Scientist: A lone tyrosine, the site's only aromatic residue, sits among methionines and charged side chains on our target, the TrkA family potassium uptake protein from Eubacterium.

The target sequence is: MKNNKQFAVIGLGRFGRAVVETLVASGYDVMGCDKNMEAVKQMEHIATDVMQLDVMNEDAMQYIGLNNFDVVIVAIGESLEASIMATMYAKEKGVKTVIAKAIGTPQKKLLEKVGADKVLMPERDSGQRLAISLVTSNVLEYITVSDKFGIAEIGVVDKWVDKTLQDANIRAKYGINVVAIKRGGDVIVTPPPDIKILETDTLVVIGENANIAKFS

The starting 90-residue minibinder is: MSDLEKLFKDLKKAFNLLTEEAKKVADKMAREDNKEEILKEFKRKINKHNLKIYYKYHGKLSKEERHILLLIFIIMLEIIVAIAEKRAEQ

Here is the predicted structure of the unmutated complex.
């Protein structure tokens, strides 16, 4: 059954807009907030509801009723002061999950101290993912399962050729899990342990990013 | 009395009040198994007092003074929580 979580996004820059769009596309109600009326107007037809909101205005912050939201995303990129205020206020109102955006580690630490449950650094994280994709050959774009885990395609290592998946013992030796084999235009999902690995195969694996990177 | 003098008077009053409450919170934490939830609720109360002070004075302060005030709030939060945690450990 679908969970009817209530979301508010404070800050409708590039990151905040993407969050609103994705949550709405996933079937959730989302309140979008920004102090800039142009940003609010741009999101009127996308978000479930919108509100012009300056976090420095106490009456406005009281009016929005943050206690009615399960998750508040503080996506204010250009003002640490505003980010701290919004985070403090949401936590004071008892919001269960407050997620904040930071541009660097010092800001992340401050936001955590005032109560942020999670702090994201999307520009830093995206730059890291791009760099990894540029130096890693023959991989799927990282399908991020978490900060540490991904899904990739890798080529067959010479010593695996003509061994079964069981005999190659890839999970134990390399810390990655083979979830599919691509062979001659076909995809073999959940391959049986007795399937022989062919030199021309491509293995679809899931594992820690560090373990996957060893095959680049 | 200047706005800055009033601000520091309110900060001192809040700090003293919350420090005394930290002792009661610590005693409750020592008796009960839900220490993390008790501390979480206490942090909300500290933030409530700090937010009231911030909204009262922010329009009367320069940008630099507001940033210093936010740092003071973070330091107060850390000190008051540390008092409660250390007392609960005995």
């Amino acid at each position: 059954m679908k969970n009817n979580k209530q979301f508010a996004v404070i800050g409708l820059g590039r990151f905040g807009r993407a969050v609103v769009e994705t949550l709405v596309a996933s079937g959730y109600d989302v309140m979008g907030c920004d102090k800039n009326m142009e940003a609010v107007k741009q999101m009127e037809h996308i978000a479930t509801d919108v509100m012009q909101l300056d976090v420095m205005n106490e009456d406005a912050m009281q009016y929005i009723g943050l206690n009615n939201f399960d998750v508040v995303i503080v996506a204010i990129g250009e003002s640490l002061e505003a980010s701290i205020m919004a985070t403090m206020y949401a936590k004071e109102k008892g919001v269960k999950t407050v997620i904040a955006k930071a541009i660097g580690t010092p800001q992340k630490k401050l936001l955590e101290k005032v109560g942020a449950d999670k702090v994201l650094m999307p520009e830093r994280d995206s730059g890291q993912r791009l760099a990894i994709s540029l130096v890693t050959s023959n991989v799927l774009e990282y399908i991020t399962v978490s900060d540490k885990f991904g899904i990739a395609e890798i080529g067959v290592v010479d010593k695996w050729v003509d061994k079964t998946l069981q005999d190659a013992n890839i999970r134990a030796k390399y810390g990655i899990n083979v979830v599919a084999i691509k062979r001659g235009g076909d995809v073999i999902v959940t391959p049986p342990p007795d399937i022989k690995i062919l030199e021309t195969d491509t293995l679809v694996v899931i594992g820690e990013n560090a373990n996957i990177a060893k095959f680049s | 009395m200047s706005d800055l003098e009033k601000l520091f008077k309110d900060l001192k009053k809040a700090f003293n009040l919350l420090t005394e409450e930290a002792k009661k919170v610590a005693d409750k934490m020592a008796r009960e198994d839900n220490k993390e939830e008790i501390l979480k609720e206490f942090k909300r109360k500290i933030n409530k007092h700090n937010l009231k002070i911030y909204y009262k004075y922010h329009g009367k302060l320069s940008k630099e003074e507001r940033h210093i005030l936010l740092l003071i709030f973070i330091i107060m939060l850390e000190i008051i929580v540390a008092i409660a945690e250390k007392r609960a450990e005995q």

How do they meet?

Colleague: The binder's second and third helices lie against a mostly helical patch containing that tyrosine, target Tyr89, along with Met56, Met85, Met88, Glu81 and Glu92. All structures and binding outcomes here are computed, with no experiment behind them.

Scientist: Any binding penalty from changing the binder's arginine 44 to glutamate?

Colleague: Yes, a predicted penalty. Arg44, on the second helix, rests against target Gly94, and the mutant has no reliable docked position. A negative charge near target Glu92 may be unwelcome.

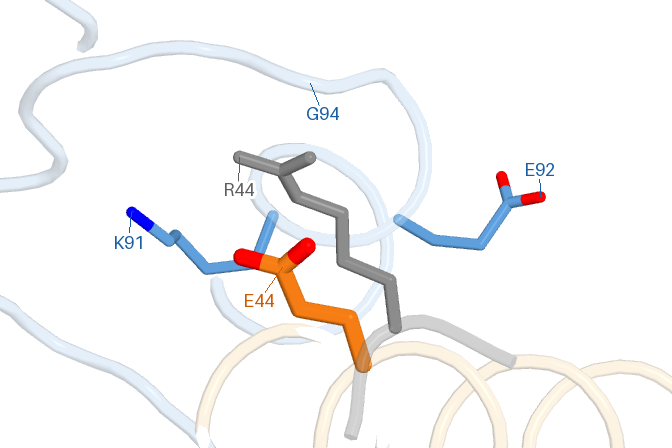
Arginine 44 to glutamate, with the old side chain gray, the new one orange, and target Lys91, Glu92 and Gly94 blue. Dashes in these pictures mark polar contacts in a single prediction; a bond that most other predictions lack is treated as absent in the text.

Scientist: Is leucine 70 to alanine, on the third helix, a gain or a loss?

Colleague: A predicted loss. Leu70 leans on target Glu81, and with alanine the binder finds no convincing placement. A methyl group probably leaves too much space unfilled.

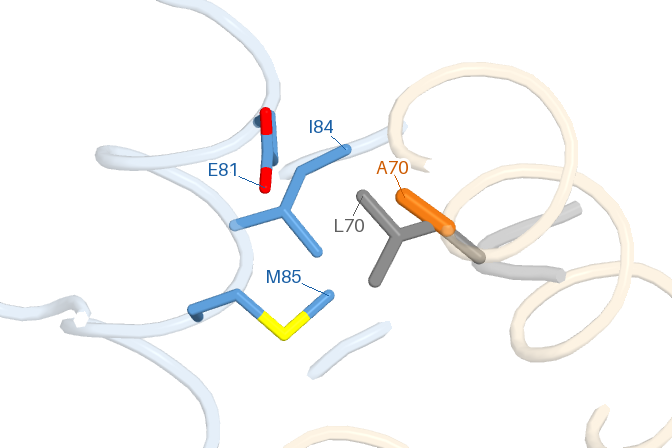
Leucine 70 to alanine, beside target Glu81, Ile84 and Met85.

Scientist: What verdict would you give leucine 77 to isoleucine?

Colleague: Neutral; predicted binding is about flat. Either side chain only grazes target Lys113 from the third helix, so moving the branch seems to matter little.

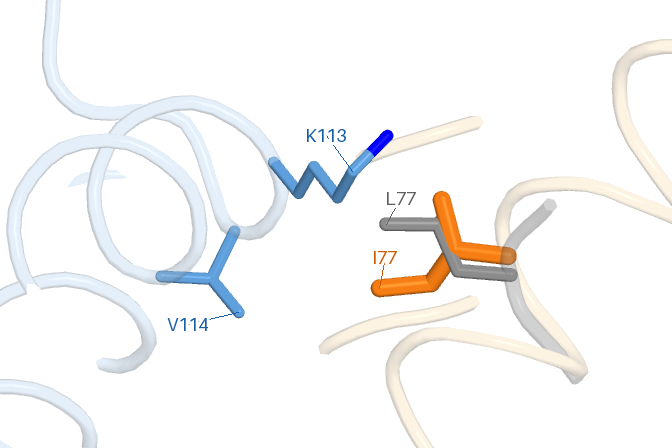
Leucine 77 to isoleucine, near target Lys113 and Val114.

Scientist: Any penalty from tyrosine 55 to phenylalanine?

Colleague: Yes, a large predicted one. From the second helix, Tyr55 nestles against target Met56, Glu58, Met85 and Tyr89 and hydrogen-bonds to the backbone of target Val55. Phenylalanine lacks only the hydroxyl, yet no dependable complex emerges, suggesting that this bond anchors the ring.

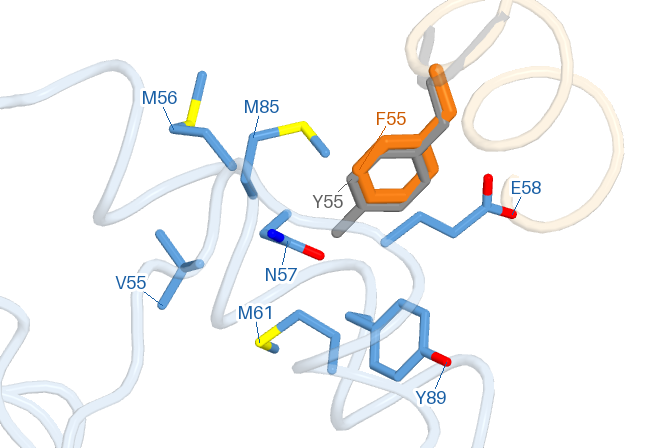
Tyrosine 55 to phenylalanine, among target Val55, Met56, Glu58, Met85 and Tyr89.

Scientist: Gain or loss for lysine 48 to arginine together with tyrosine 54 to phenylalanine?

Colleague: A predicted gain, and both mutations enter the running best. On the second helix, Lys48 merely touches target Glu92, while arginine adds a salt bridge, a job its broad, charged tip suits. Phe54 keeps tyrosine's contacts with target Met56 and Met85 but gives up Glu81, hydrogen bond included. Arriving together, neither mutation can claim the credit.

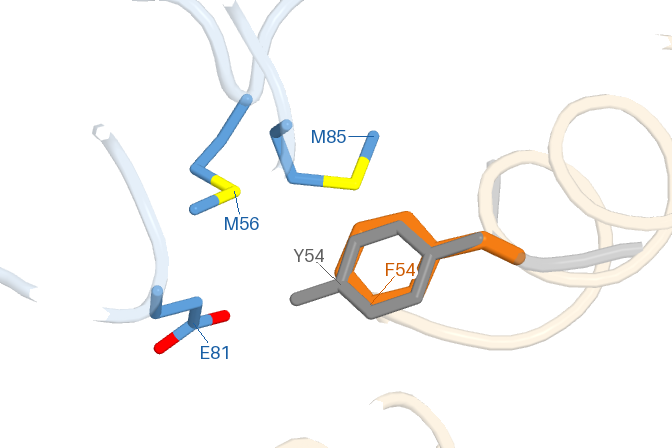
Tyrosine 54 to phenylalanine, beside target Met56, Glu81 and Met85.

Scientist: Your verdict on arginine 44 to asparagine?

Colleague: Unfavourable; predicted binding goes down. In the running best, Arg44 hydrogen-bonds to the backbone of target Glu92, whereas asparagine only brushes Lys91 and Glu92. Since glutamate also does worse, reach and positive charge may both count.

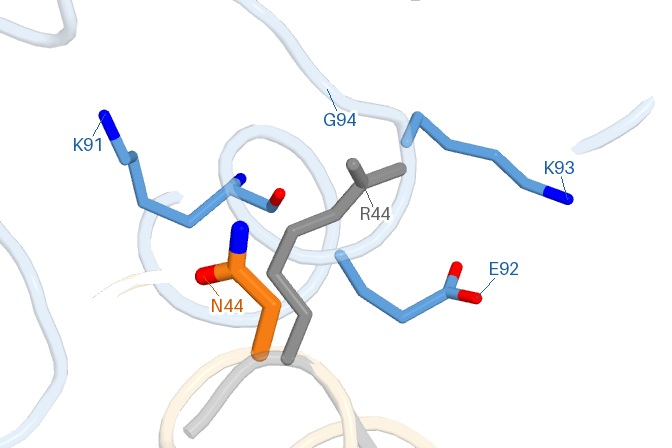
Arginine 44 to asparagine, near target Lys91, Glu92, Lys93 and Gly94.

Scientist: Does leucine 51 to asparagine carry a penalty?

Colleague: Yes, in the prediction. Leu51, on the second helix, sits among target Met85, Met88, Tyr89 and Glu92. Asparagine hydrogen-bonds to Glu92 and the Met88 backbone but leaves Met85 and Tyr89, and binder Arg48 loses its salt bridge. New polar bonds and a few contacts elsewhere apparently cannot replace that hydrophobic fit.

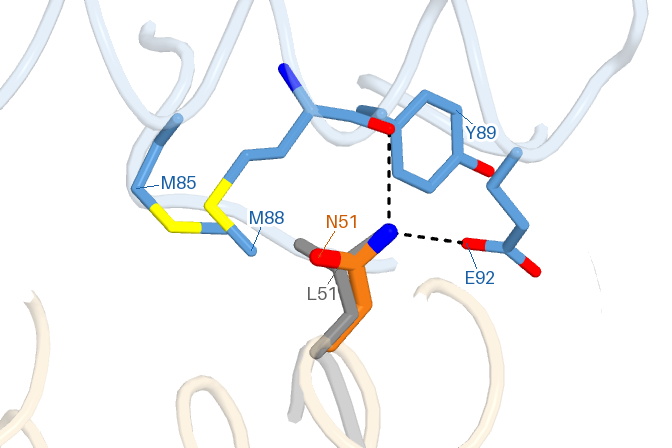
Leucine 51 to asparagine, among target Met85, Met88, Tyr89 and Glu92.

Scientist: Is tyrosine 55 to isoleucine a gain or a loss?

Colleague: A large predicted loss. Isoleucine has neither the ring nor the hydroxyl to reach the backbone of target Val55, and its docking is uncertain. As with phenylalanine, being hydrophobic seems insufficient here.

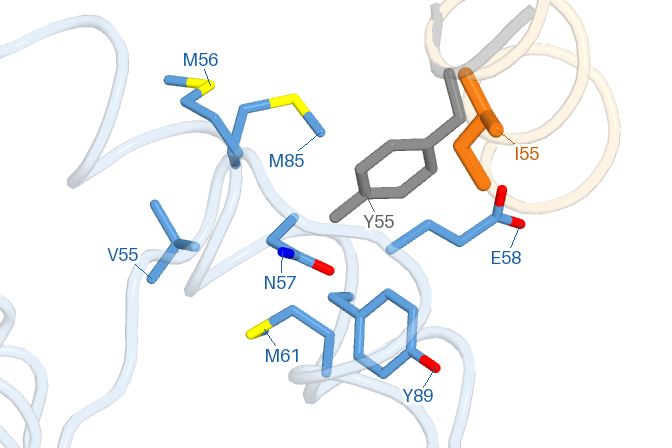
Tyrosine 55 to isoleucine, laid onto the earlier design's pose, near target Val55, Met56, Met85 and Tyr89.

Scientist: How would you judge leucine 70 to methionine?

Colleague: Unfavourable; modelled binding falls. Methionine extends leucine's contact with target Glu81 to Ile84 and Met85, and binder Asn47 gains a hydrogen bond to the backbone of target Val114, though binder His67 leaves Glu81. These contacts don't readily explain the drop.

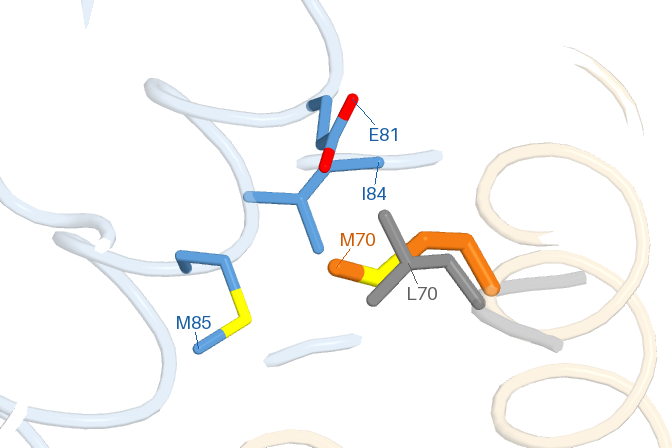
Leucine 70 to methionine, beside target Glu81, Ile84 and Met85.

Scientist: Any penalty from arginine 48 to lysine plus leucine 70 to alanine?

Colleague: Yes, a large one is predicted. The pair removes the arginine bridging to target Glu92 and the leucine against Glu81, leaving no trustworthy pose. Alanine already hurts the starting design on its own, but the shares here are unknown.

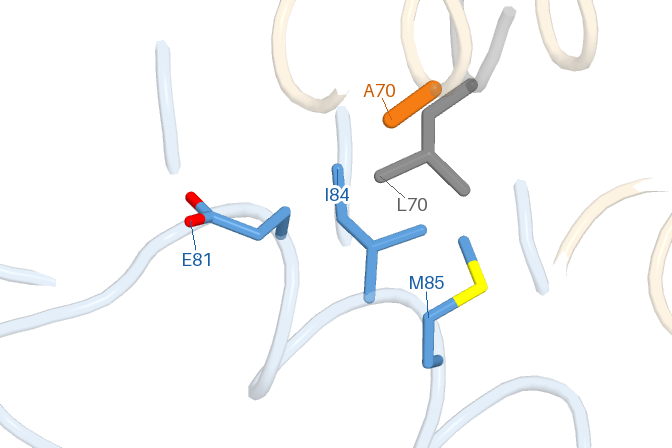
Leucine 70 to alanine, with target Glu81, Ile84 and Met85.

Scientist: Gain or loss for arginine 48 to lysine with leucine 77 to aspartate?

Colleague: A predicted loss. Lysine still touches target Glu92, but without the salt bridge. Aspartate has no lasting target contact, and neighbouring binder Glu78 stops packing against target Lys113. Either mutation could be responsible.

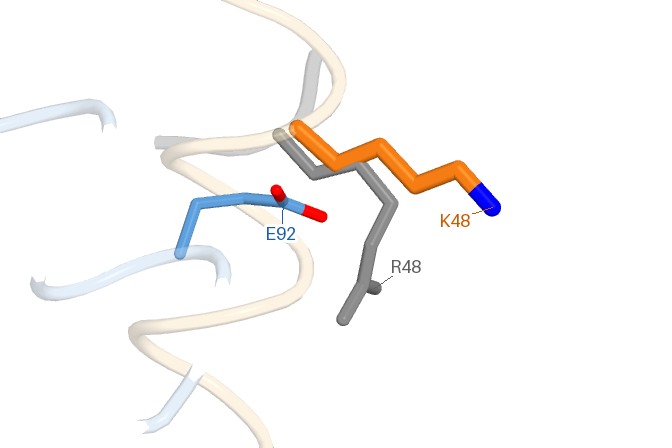
Arginine 48 to lysine, beside target Glu92.

Scientist: What is the verdict on lysine 45 to leucine?

Colleague: Favourable; predicted binding goes up, and Leu45 joins the running best. Neither residue at this second-helix position holds a contact with the target, although binder Asn47 now meets target Glu92. The effect may be indirect; the contacts leave it largely unexplained.

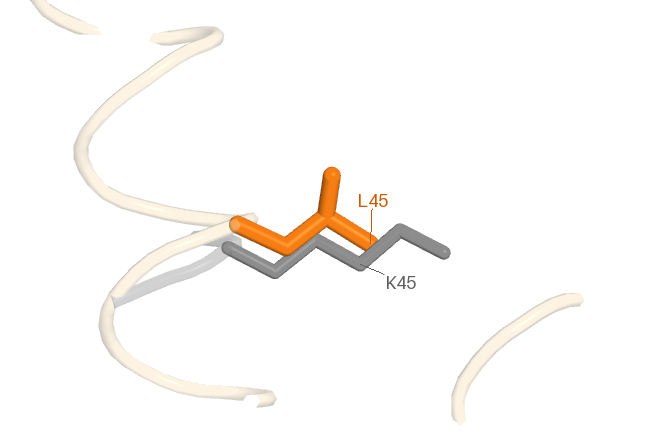
Lysine 45 to leucine, with no target residue close enough to draw.

Scientist: Is there a penalty for arginine 48 to glycine combined with leucine 70 to arginine?

Colleague: Yes, a large predicted penalty. Arg48 bridges to target Glu92 and Leu70 now lies against Glu81 and Met85, while the mutant has no credible docking. Glycine removes the bridging side chain and can loosen a helix, and arginine brings bulk and charge to a partly greasy spot. Their effects can't be separated.

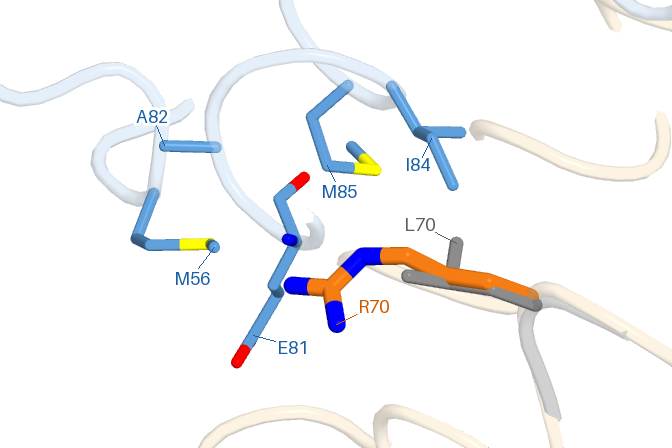
Leucine 70 to arginine, laid onto the earlier design's pose, near target Met56, Glu81, Ile84 and Met85.

Scientist: Would asparagine 47 to tyrosine be a gain or a loss?

Colleague: A large predicted gain, so it is carried forward. From the second helix, Asn47 touches only target Glu92. Tyrosine spreads across Met88, Lys91, Glu92 and Val114 and hydrogen-bonds to the Val114 backbone. Binder Arg44, Phe73 and Leu77 also settle against target Glu92, Met88 and Val114, respectively. A broad ring with a polar tip seems well matched to this mixed surface.

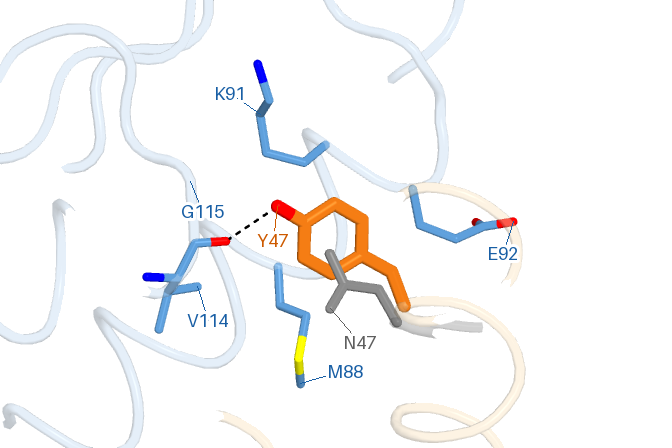
Asparagine 47 to tyrosine, among target Met88, Lys91, Glu92 and Val114.

Scientist: And your verdict on leucine 51 to tyrosine?

Colleague: Strongly unfavourable; predicted binding drops sharply. Tyrosine hydrogen-bonds to target Glu92, and binder Lys52 gains a salt bridge with target Glu58. But position 51 loses target Met88, as does binder Phe73, and Leu77 leaves target Val114. The ring is probably too bulky, prying neighbouring contacts apart.

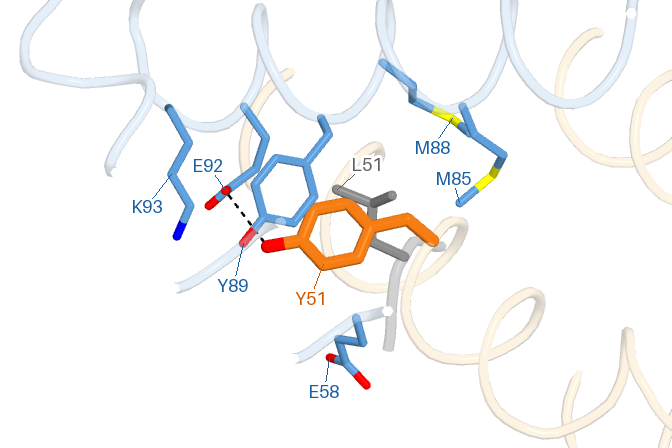
Leucine 51 to tyrosine, near target Glu58, Met85, Met88, Tyr89 and Glu92.

Scientist: Any penalty from asparagine 50 to phenylalanine?

Colleague: None to speak of in the prediction, and no bonus either. On the second helix, Asn50 skims target Met88 and phenylalanine presses against it. However, binder Phe73 loses Met88 and Leu77 loses target Val114, so the changes may cancel. Asparagine stays.

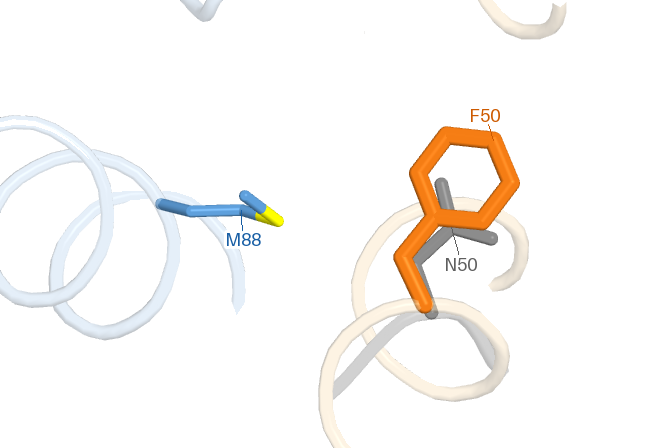
Asparagine 50 to phenylalanine, beside target Met88.

Scientist: Gain or loss for leucine 70 to valine?

Colleague: Seemingly neither; a predicted wash, so leucine stays. Valine keeps its current contacts with target Glu81 and Ile84 and adds Met85, while binder Arg44 and Arg66 ease off target Gly94 and Glu81. Given alanine and methionine, a medium-sized, branched hydrophobic residue may fit best.

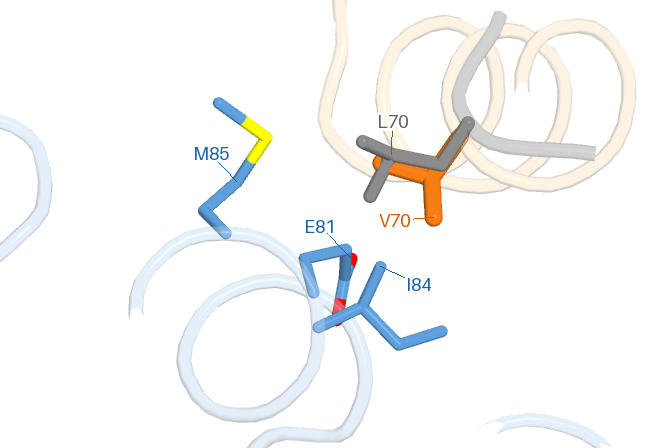
Leucine 70 to valine, against target Glu81, Ile84 and Met85.

Scientist: What verdict for phenylalanine 54 to tyrosine with histidine 58 to glutamine?

Colleague: Neutral; predicted binding hardly moves, and neither is kept. Tyrosine regains the hydrogen bond to target Glu81, while glutamine, on the same helix, preserves histidine's bond to the backbone of target Met56. Both swaps look tolerable, though offsetting effects are possible.

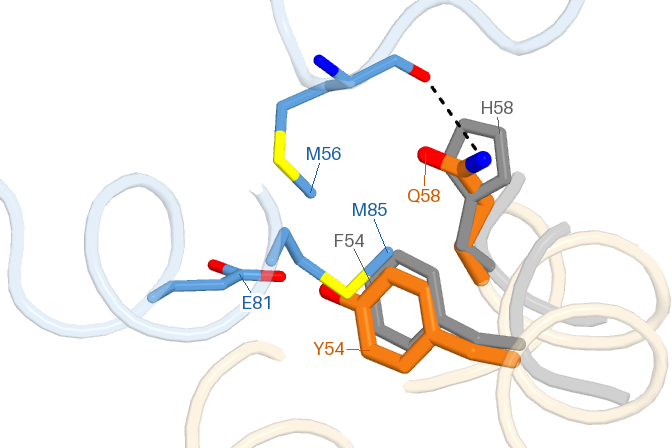
Phenylalanine 54 to tyrosine and histidine 58 to glutamine, near target Met56, Glu81 and Met85.

Scientist: Which design comes out best overall?

Colleague: The one combining lysine 45 to leucine, asparagine 47 to tyrosine, lysine 48 to arginine and tyrosine 54 to phenylalanine. It is predicted to bind far better than the start, with a confidently modelled interface.

Its sequence is: MSDLEKLFKDLKKAFNLLTEEAKKVADKMAREDNKEEILKEFKRLIYRHNLKIFYKYHGKLSKEERHILLLIFIIMLEIIVAIAEKRAEQ

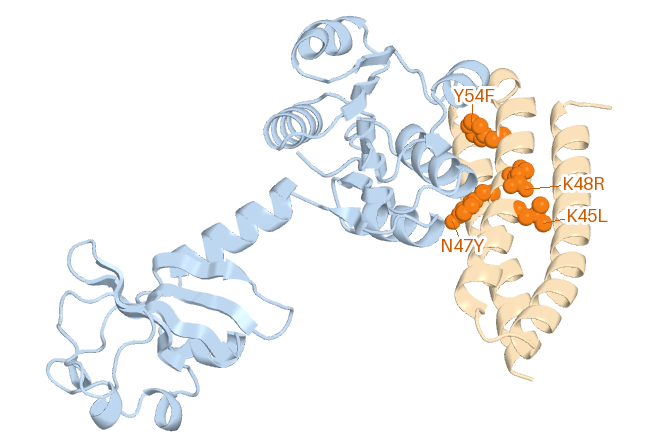
The final complex, with the target pale blue, the binder pale orange, and side chains that differ from the start as orange spheres.

Scientist: So what does this target want from a binder?

Colleague: The predictions favor tyrosines at binder positions 47 and 55, each laying its ring on the target and bonding to backbone, at Val114 and Val55 respectively. Between them, they favor leucine at 51, against target Met85, Met88 and Tyr89. Binder position 54 suits an aromatic ring, 58 a hydrogen-bonding side chain, and 70 leucine or valine. Leucine at 45 helps for unclear reasons.

Around that core, the favored design sets Arg44 and Arg48 by target Glu92, pairs Arg66 with target Glu81 and Glu78 with target Lys113, and rests Ile74 on target Leu110 and Val114, though 66, 74 and 78 go unmutated here. The predictions argue against losing the hydroxyl at 55, a polar or oversized residue at 51, alanine or methionine at 70, and a short or acidic side chain at 44.